The target is a TetR family transcriptional regulator from Brucella pseudogrignonensis.

Target sequence: MCSQPTGRNRGGIETCIRRAVDAGELVSTTNIRGLANLFHTFLMGIAFEARDGADGGDINEAVTALMQIWDRHMAT

Starting nanobody, numbered sequentially along the chain: EVQLQASGGGLVQAGGSLRLSCAASRSISNVAYLGWYRQAPGKQRELVASITSDGSTYYPDSVKGRFAISRDNAENTVYLQMNSLKPEDTAVYYCNTFASAIFGFWGQGTQVTVSS

Co-folded model of the target and the binder:
Amino acid sequence: MCSQPTGRNRGGIETCIRRAVDAGELVSTTNIRGLANLFHTFLMGIAFEARDGADGGDINEAVTALMQIWDRHMAT
Amino acid sequence: EVQLQASGGGLVQAGGSLRLSCAASRSISNVAYLGWYRQAPGKQRELVASITSDGSTYYPDSVKGRFAISRDNAENTVYLQMNSLKPEDTAVYYCNTFASAIFGFWGQGTQVTVSS
């Protein structure tokens, strides 16, 4: 569900996460605003890093960590 | 949002070449990082190439000098040129953006099989 947020701004991400919680895809204890802020801040950060030529390998390590955080919020 | 579809896989002999394509559903000119990943059976998915919005590329040592990522913003397509292929390059190959990867979204991959 949230794999395709309507927009990559904070509000779009927050709406996507809220819908996933409401649908039972993410656990009901999810800090919706916190997770949205984390992911939005990361997306802003990689835009700056790309302009600076930051190593895609190092950025991908952070991607992997965020995927793990996402997975921990998924309902079983 | 950008949806990506990988294609162009197949069977190739060791030492051969293959070019993978990744068609995007909308403009990719502003996408900060685009990447090709691969996953062999029993292994974790690994990044094998990335390209930034300004054209900077990254390759891990395992493929550096053999693989080349490029993009055609006018055609909304990303390519992976794979040369000097080895049996250990056998895997399902995926393209994705780093932004989509953090949400766990992965489209279909394309199988590359390298025979000895």
């Amino acid at each position: 569900m949230c794999s395709q947020p309507t927009g990559r701004n904070r509000g779009g991400i927050e709406t996507c996460i809220r819908r996933a919680v409401d649908a039972g895809e993410l656990v009901s204890t999810t800090n919706i605003r916190g997770l949205a802020n984390l992911f939005h801040t990361f997306l802003m950060g990689i835009a700056f890093e790309a302009r600076d030529g930051a190593d895609g390998g190092d950025i991908n390590e952070a991607v992997t960590a965020l995927m793990q955080i996402w997975d921990r919020h998924m309902a079983t | 949002e950008v949806q990506l579809q990988a294609s162009g896989g197949g069977l190739v002999q060791a030492g051969g070449s293959l070019r993978l394509s990744c068609a995007a559903s909308r403009s990719i000119s502003n996408v900060a990082y685009l990447g090709w990943y691969r996953q062999a059976p029993g292994k974790q998915r690994e990044l094998v190439a990335s390209i930034t919005s300004d054209g900077s590329t990254y390759y891990p040592d395992s493929v550096k000098g053999r693989f080349a990522i490029s993009r055609d913003n006018a055609e909304n397509t990303v390519y992976l040129q794979m040369n000097s292929l080895k049996p250990e390059d056998t895997a399902v190959y995926y393209c994705n953006t780093f932004a989509s990867a953090i949400f766990g979204f992965w489209g279909q991959g394309t199988q590359v099989t390298v025979s000895s």

Every structure and binding effect described here is a prediction from computer-modelled interfaces, with nothing measured.

With p.Tyr33Lys/p.Asp54Glu/p.Ala99Ser, the binder's predicted hold on the target loosens sharply. Binder Tyr33, in CDR1, normally rests against target Ile46, Ala50, Gly56 and Ile59 and hydrogen-bonds to the backbone of Ala54, whereas binder Asp54 and Ala99 only graze the surface. The variant cannot be placed reliably, so its new contacts are unknown. A charged lysine may suit that largely nonpolar patch poorly. The starting nanobody remains the working design.

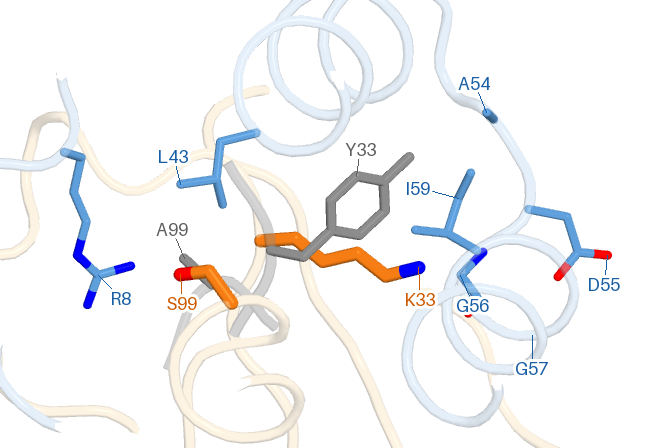
Replacements p.Tyr33Lys/p.Ala99Ser are laid onto the earlier pose near target Arg8, Leu43, Ala54 and Ile59, with old side chains gray, new ones orange and target residues blue. These views use one predicted model apiece and draw its polar contacts as dashes; the description keeps to bonds found in a majority of the models.

Carrying p.Tyr33Arg/p.Asp54Gly/p.Ile102Phe, the binder is predicted to be severely impaired relative to the working design. Binder Ile102, in CDR3, sits among target Phe39, Phe42, Leu43, Val63 and Leu66, a hydrophobic pocket formed by helical residues. Phenylalanine is also hydrophobic but may be too bulky there. Position 33 again takes a positive charge, and with no dependable pose, the causes cannot be separated.

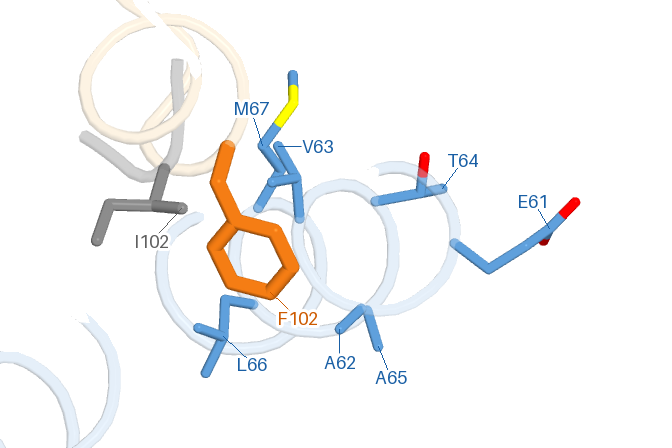
Replacement p.Ile102Phe is overlaid on the earlier pose beside target Val63, Leu66 and Met67.

If p.Tyr33Arg/p.Ser50Asp/p.Ser100Leu is applied, binding is expected to fall steeply. Binder Ser50 lies just within reach of target Gly56, and binder Ser100 has no consistent partner. No credible complex emerges. Arginine at 33 and aspartate at 50 both bring charge near target Gly56, where shedding bound water could be costly.

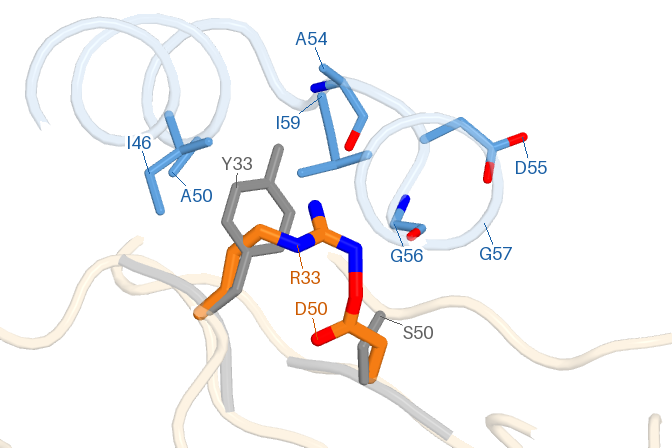
Replacements p.Tyr33Arg/p.Ser50Asp are set on the earlier pose near target Ile46, Ala50, Gly56 and Ile59.

Under p.Ala32Ser/p.Phe105Ala, interaction with the target is predicted to be favoured. Binder Ala32 leaned on target Ile46, while the serine lightly brushes Ile46, Ala47 and Ala50. At binder position 105, phenylalanine covered target Ser3 and Gln4, and alanine keeps only Ser3. Binder Phe103 also lets go of target Pro5. These thinner contacts do not explain the gain, though they suggest that the target's polar N-terminal loop needs no aromatic cover at 105. Both replacements enter the working design.

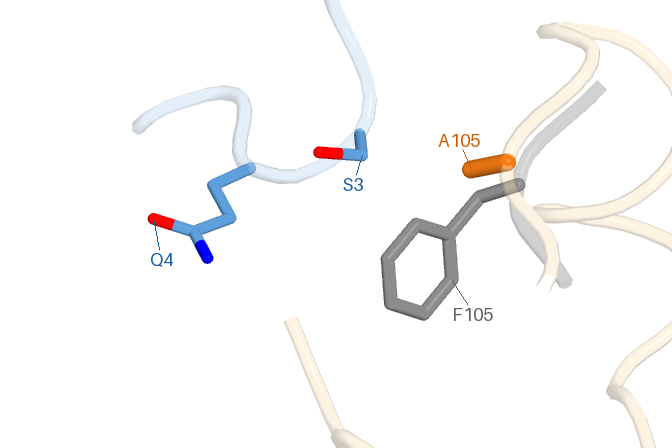
Replacement p.Phe105Ala is shown with target Ser3 and Gln4.

Variant p.Tyr58His/p.Phe98Trp is modelled as a heavily compromised binder. Binder Tyr58, in CDR2, lies over target Gly56 and Gly57. Because glycines have no side chain, a flat ring can settle close to their backbone. Binder Phe98, in CDR3, meets target Ile59, Asn60 and Val63. The variant's position is uncertain, but histidine may cover too little, or tryptophan may crowd the helix.

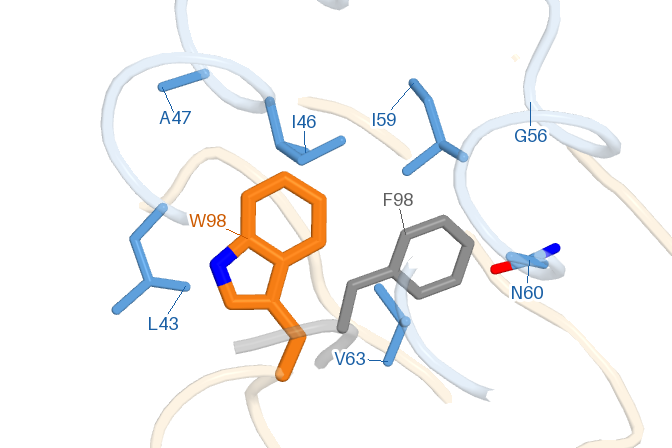
Replacement p.Phe98Trp is shown among target Ile46, Ile59, Asn60 and Val63.

With p.Tyr58Asn/p.Ile102Phe, the computed hold weakens drastically. Asparagine removes the binder's ring from target Gly56 and Gly57, while phenylalanine asks the pocket around target Phe42 and Val63 to accept a larger, flatter group. Either could account for the loss, and no trustworthy pose is available to decide between them.

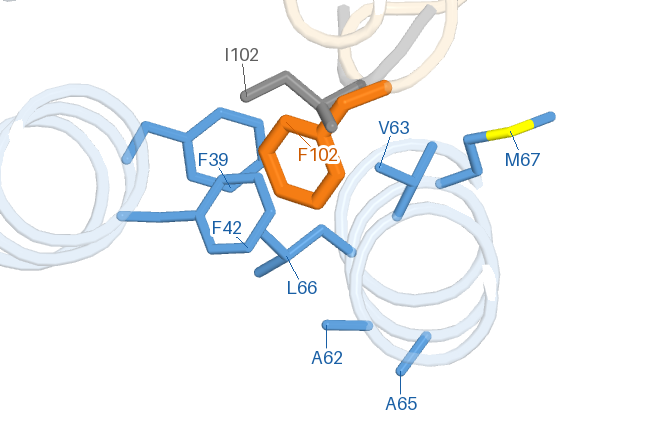
Replacement p.Ile102Phe is superimposed on the earlier pose among target Phe39, Phe42, Val63 and Leu66.

Carrying p.Ser56Arg/p.Tyr58Val/p.Ala99Gly, the binder is predicted to bind far less well than the working design. Binder Ser56 only skimmed target Gly53, whereas arginine lies against Gly53 and Ala50 and hydrogen-bonds to the Ala50 backbone. Binder Gln44 gains a hydrogen bond to target Gln68, and binder Phe103 recovers target Pro5. However, binder Val58 reaches Gly56 without Gly57, and binder Gly99 loses a faint contact with target Arg8. Extra hydrogen bonds do not ensure improvement, and the lost tyrosine may matter more.

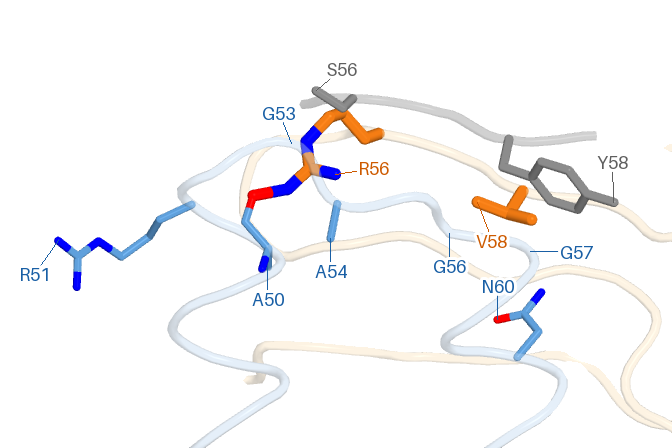
Replacements p.Tyr58Val/p.Ser56Arg are shown with target Ala50, Gly53, Gly56 and Gly57.

If p.Tyr58Lys/p.Gly104Leu is applied, predicted binding drops a long way. The model finds no convincing placement. A flexible lysine probably cannot reproduce the binder tyrosine's flat contact with the target glycines. Binder Gly104, marginally in contact with target Met1 and Trp70, may also lack room for leucine or supply flexibility that CDR3 needs.

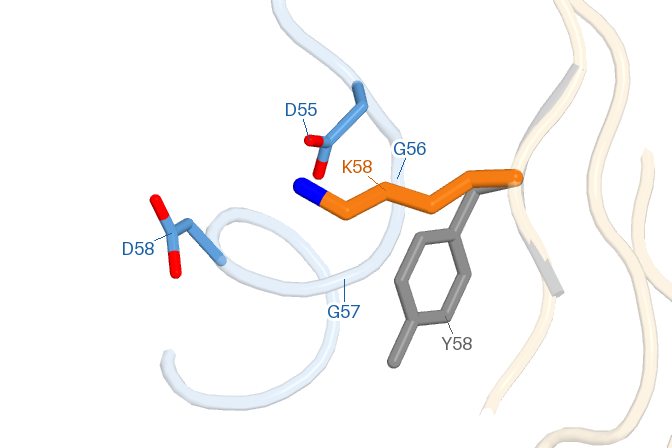
Replacement p.Tyr58Lys is laid onto the earlier pose beside target Asp55, Gly56, Gly57 and Asp58.

Under p.Asp54Ser/p.Phe98Leu/p.Phe103Ala, the modelled interaction is strongly disfavoured. In the working design, binder Phe103 nestles among target Cys2, Arg8, Ile13, Phe39, Leu43 and Trp70, and its backbone hydrogen-bonds to Trp70. Alanine would leave most of that space empty. This seems the likeliest cause, although the pose is unresolved and the binder also changes at 54, near target Ala50, and at 98, against target Val63.

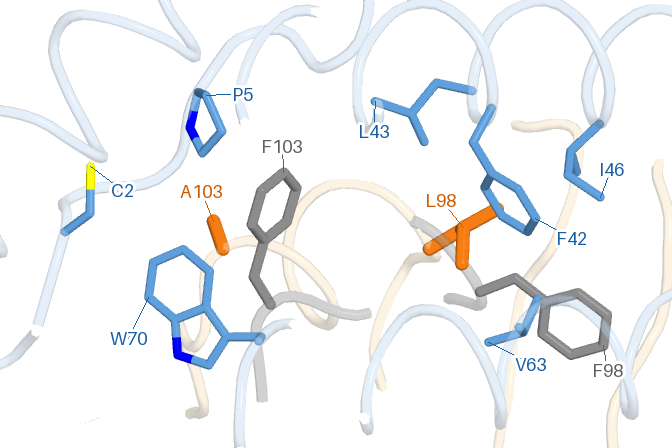
Replacements p.Phe103Ala/p.Phe98Leu are shown with target Cys2, Leu43, Val63 and Trp70.

Variant p.Tyr33Trp/p.Tyr58Leu behaves in the predictions as a much poorer binder, with no well-defined pose. Tryptophan keeps binder position 33 aromatic, but it may be too large for the space between target Ile46 and Ile59. Leucine keeps binder position 58 hydrophobic, but offers the target glycines no flat face. Preserving a general chemical class appears insufficient here.

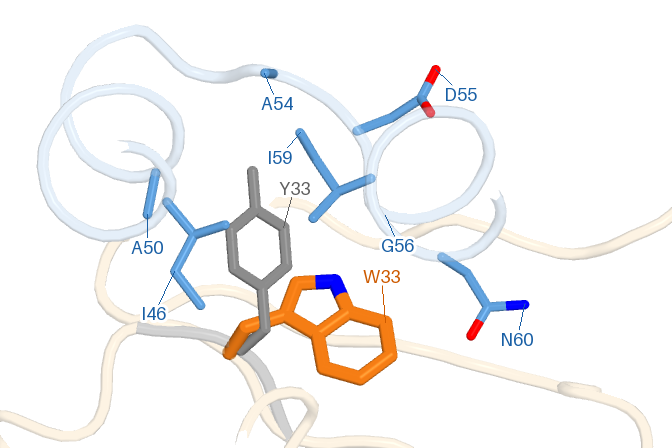
Replacement p.Tyr33Trp is overlaid on the earlier pose near target Ile46, Ala50, Ile59 and Asn60.

With p.Ser32Gly/p.Ser50Ala/p.Ser56Asn, the binder's expected grip slackens greatly. These binder serines make only glancing contacts: Ser32 with target Ile46, Ala47 and Ala50, Ser50 with target Gly56, and Ser56 with target Gly53. Such contacts do not explain so large a loss, and the variant has no reliable placement to inspect. An effect on loop shape is possible.

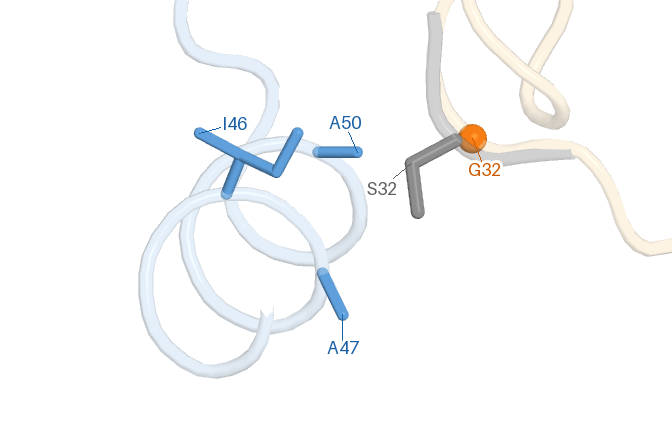
Replacement p.Ser32Gly is set on the earlier pose beside target Ile46, Ala47 and Ala50.

Carrying p.Ser50Asn/p.Ile102Leu/p.Ala105Pro, the binder is computed to be badly impaired beside the working design. Leucine matches the size of binder Ile102 but branches differently, which may matter in the target's hydrophobic pocket. Proline could constrain CDR3 where binder Ala105 meets target Ser3, and asparagine adds bulk near target Gly56. The complex is too uncertain to test these ideas.

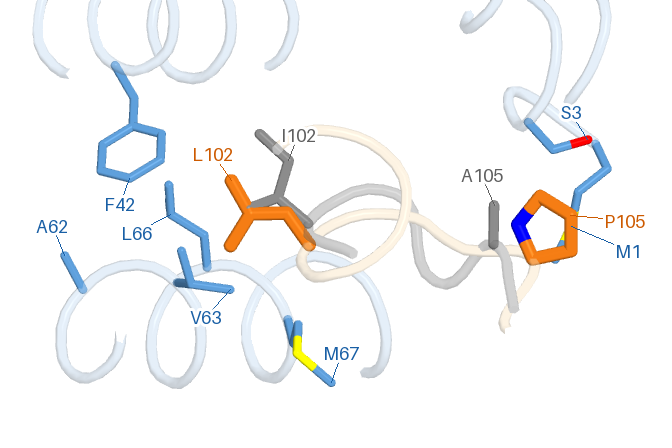
Replacements p.Ile102Leu/p.Ala105Pro are superimposed on the earlier pose with target Ser3, Phe42, Val63 and Leu66.

If p.Tyr33Trp/p.Tyr58Pro/p.Phe98Leu is applied, modelled binding declines steeply. Binder Trp33 abandons the tyrosine's partners, touching target Val63 and hydrogen-bonding to Asn60. Binder Leu98 keeps Val63 but trades target Ile59 and Asn60 for Phe42, Leu43 and Ile46, while binder Pro58 still meets both glycines. Binder Tyr37 gains target Met67, and binder Ser50 bonds to Asn60. Meanwhile, binder Ile102 loses target Phe42 and Val63, and binder Phe103 loses Leu43. The rearrangement seems to unseat the CDR3 anchors, which may outweigh the additions.

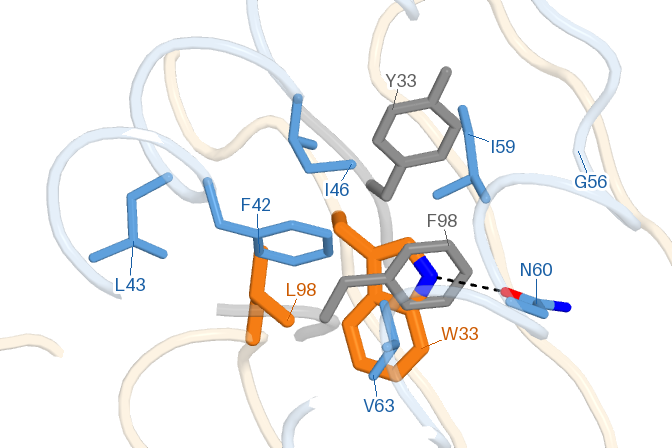
Replacements p.Tyr33Trp/p.Phe98Leu are shown among target Phe42, Leu43, Ile46, Asn60 and Val63.

Under p.Tyr33Asn/p.Asp54Ser/p.Phe98Glu, the predicted interaction is favoured. Binder Asn33 gives up most of the tyrosine's contacts but keeps target Ile59 and hydrogen-bonds to target Asn60, as binder Ser50 now does too. Where binder Asp54 only grazed target Ala50, serine bonds to its backbone and rests against Arg51. Binder Glu98 keeps target Val63 and exchanges Ile59 and Asn60 for Ile46, and binder Ala101 gains target Met67.

Small polar groups plausibly help by adding hydrogen bonds while Ile102 and Phe103 stay seated. The contacts do not explain why a glutamate is tolerated among nonpolar neighbours. No replacement earns individual credit, and Ser54 has already appeared in a much weaker variant. All three join the working design.

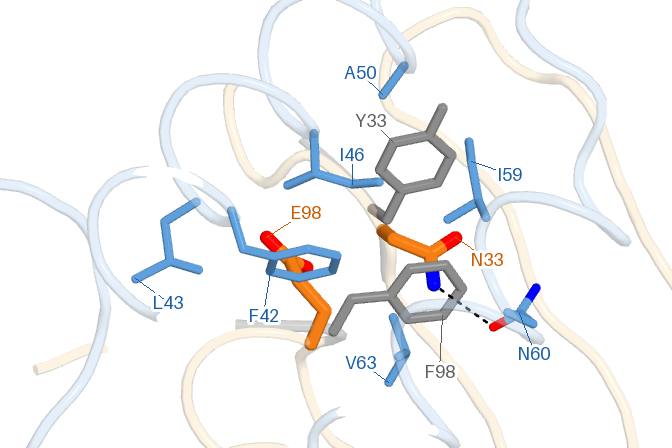
Replacements p.Tyr33Asn/p.Phe98Glu are shown with target Ile46, Ile59, Asn60 and Val63.

Variant p.Ala99Gly/p.Ser100Gly/p.Phe103Leu is predicted to be a greatly weakened binder and cannot be positioned with confidence. Leucine may underfill the site of binder Phe103 and cannot reproduce its aromatic contact with target Phe39 and Trp70. Binder Ala99 and Ser100 merely brush the target around Gln4, but consecutive glycines could make CDR3 too floppy.

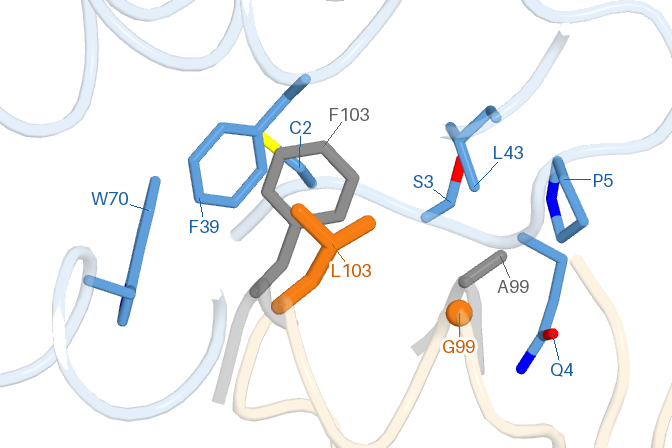
Replacements p.Phe103Leu/p.Ala99Gly are laid onto the earlier pose near target Gln4, Phe39, Leu43 and Trp70.

With p.Ser53Ile/p.Ile102Leu, the predicted hold becomes far looser, and the pose is left in doubt. Binder Ser53 sits at the fringe of target Ala50 and Arg51, where isoleucine may be too bulky. Leucine at binder position 102 again accompanies a large loss, consistent with a target pocket that distinguishes shape as well as hydrophobicity.

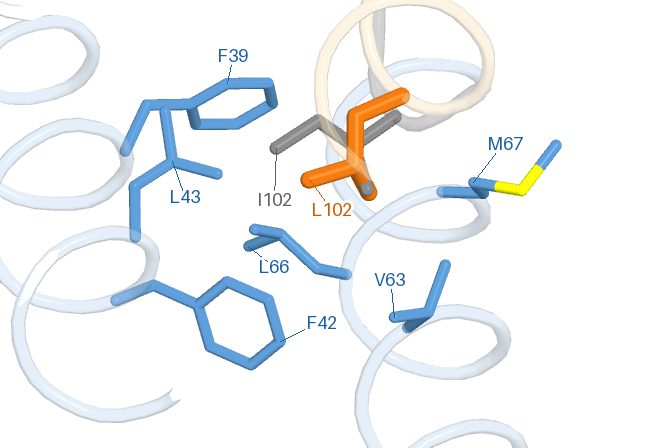
Replacement p.Ile102Leu is shown among target Phe39, Phe42, Leu43, Val63 and Leu66.

Carrying p.Ser54Arg/p.Ala99Gln/p.Phe103Tyr, the binder is expected to be profoundly impaired relative to the working design. Arginine replaces the binder serine that bonds to target Ala50 and could repel target Arg51. Glutamine adds bulk near target Leu43, and tyrosine brings a hydroxyl into the mostly nonpolar site of binder Phe103. Without a dependable structure, each remains a possible cause.

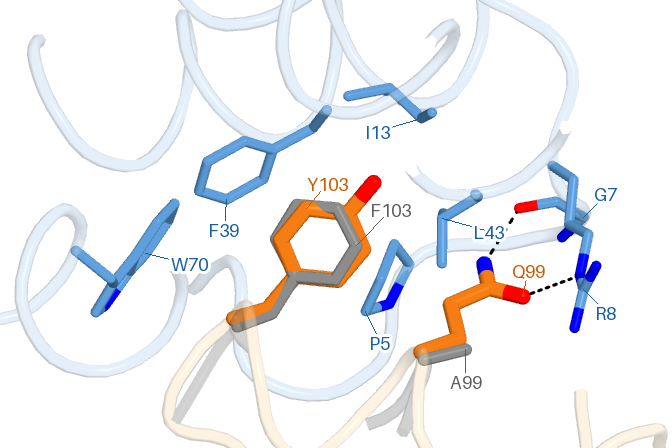
Replacements p.Phe103Tyr/p.Ala99Gln are shown with target Ile13, Phe39, Leu43 and Trp70.

If p.Ser32Arg/p.Ser53Leu/p.Ile102Leu is applied, computed binding falls heavily, with no settled pose. Binder Ser32 now rests against target Ile46, an awkward neighbour for a long, charged arginine. Leucine at binder position 53 may crowd target Ala50 and Arg51, and leucine at 102 may again fit the pocket poorly.

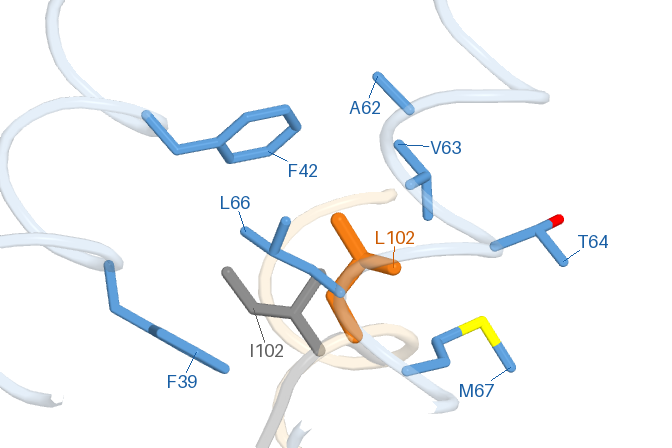
Replacement p.Ile102Leu is overlaid on the earlier pose among target Phe39, Phe42, Val63 and Leu66.

The best design overall carries p.Ala32Ser/p.Tyr33Asn/p.Asp54Ser/p.Phe98Glu/p.Phe105Ala. It is predicted to bind better than the starting nanobody, with moderate confidence in its interface.

Final sequence: EVQLQASGGGLVQAGGSLRLSCAASRSISNVSNLGWYRQAPGKQRELVASITSSGSTYYPDSVKGRFAISRDNAENTVYLQMNSLKPEDTAVYYCNTEASAIFGAWGQGTQVTVSS

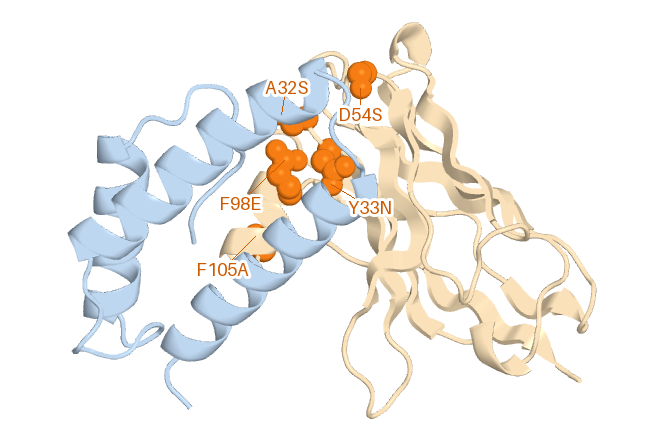
The whole final complex is shown with the target pale blue, the binder pale orange and side chains that differ from the start as orange spheres.

For this target, the predictions favour a hydrophobic CDR3 anchor of precise shape. Binder Ile102 fills the pocket of target Phe39, Phe42, Leu43, Val63 and Leu66, and binder Phe103 sits among target Cys2, Ile13, Phe39, Leu43 and Trp70. Binder Tyr58 supplies a flat ring over target Gly56 and Gly57. Every variant altering one of these positions fares far worse, although always with other replacements present. Binder Tyr37, Ala101 and Trp106 add contact with target Met67.

Around that core, the predictions favour small polar side chains: binder Asn33 and Ser50 bonding to target Asn60, Ser54 bonding to the target Ala50 backbone, and Ser32 beside target Ile46. Alanine suffices at binder position 105, and glutamate is accommodated at 98 in this combination. The predictions argue against lysine, arginine or tryptophan at binder position 33, larger side chains at 32, 50 and 53, and even conservative replacements at 58, 102 and 103. New contacts elsewhere appear to be worth little if they come at the expense of those anchors.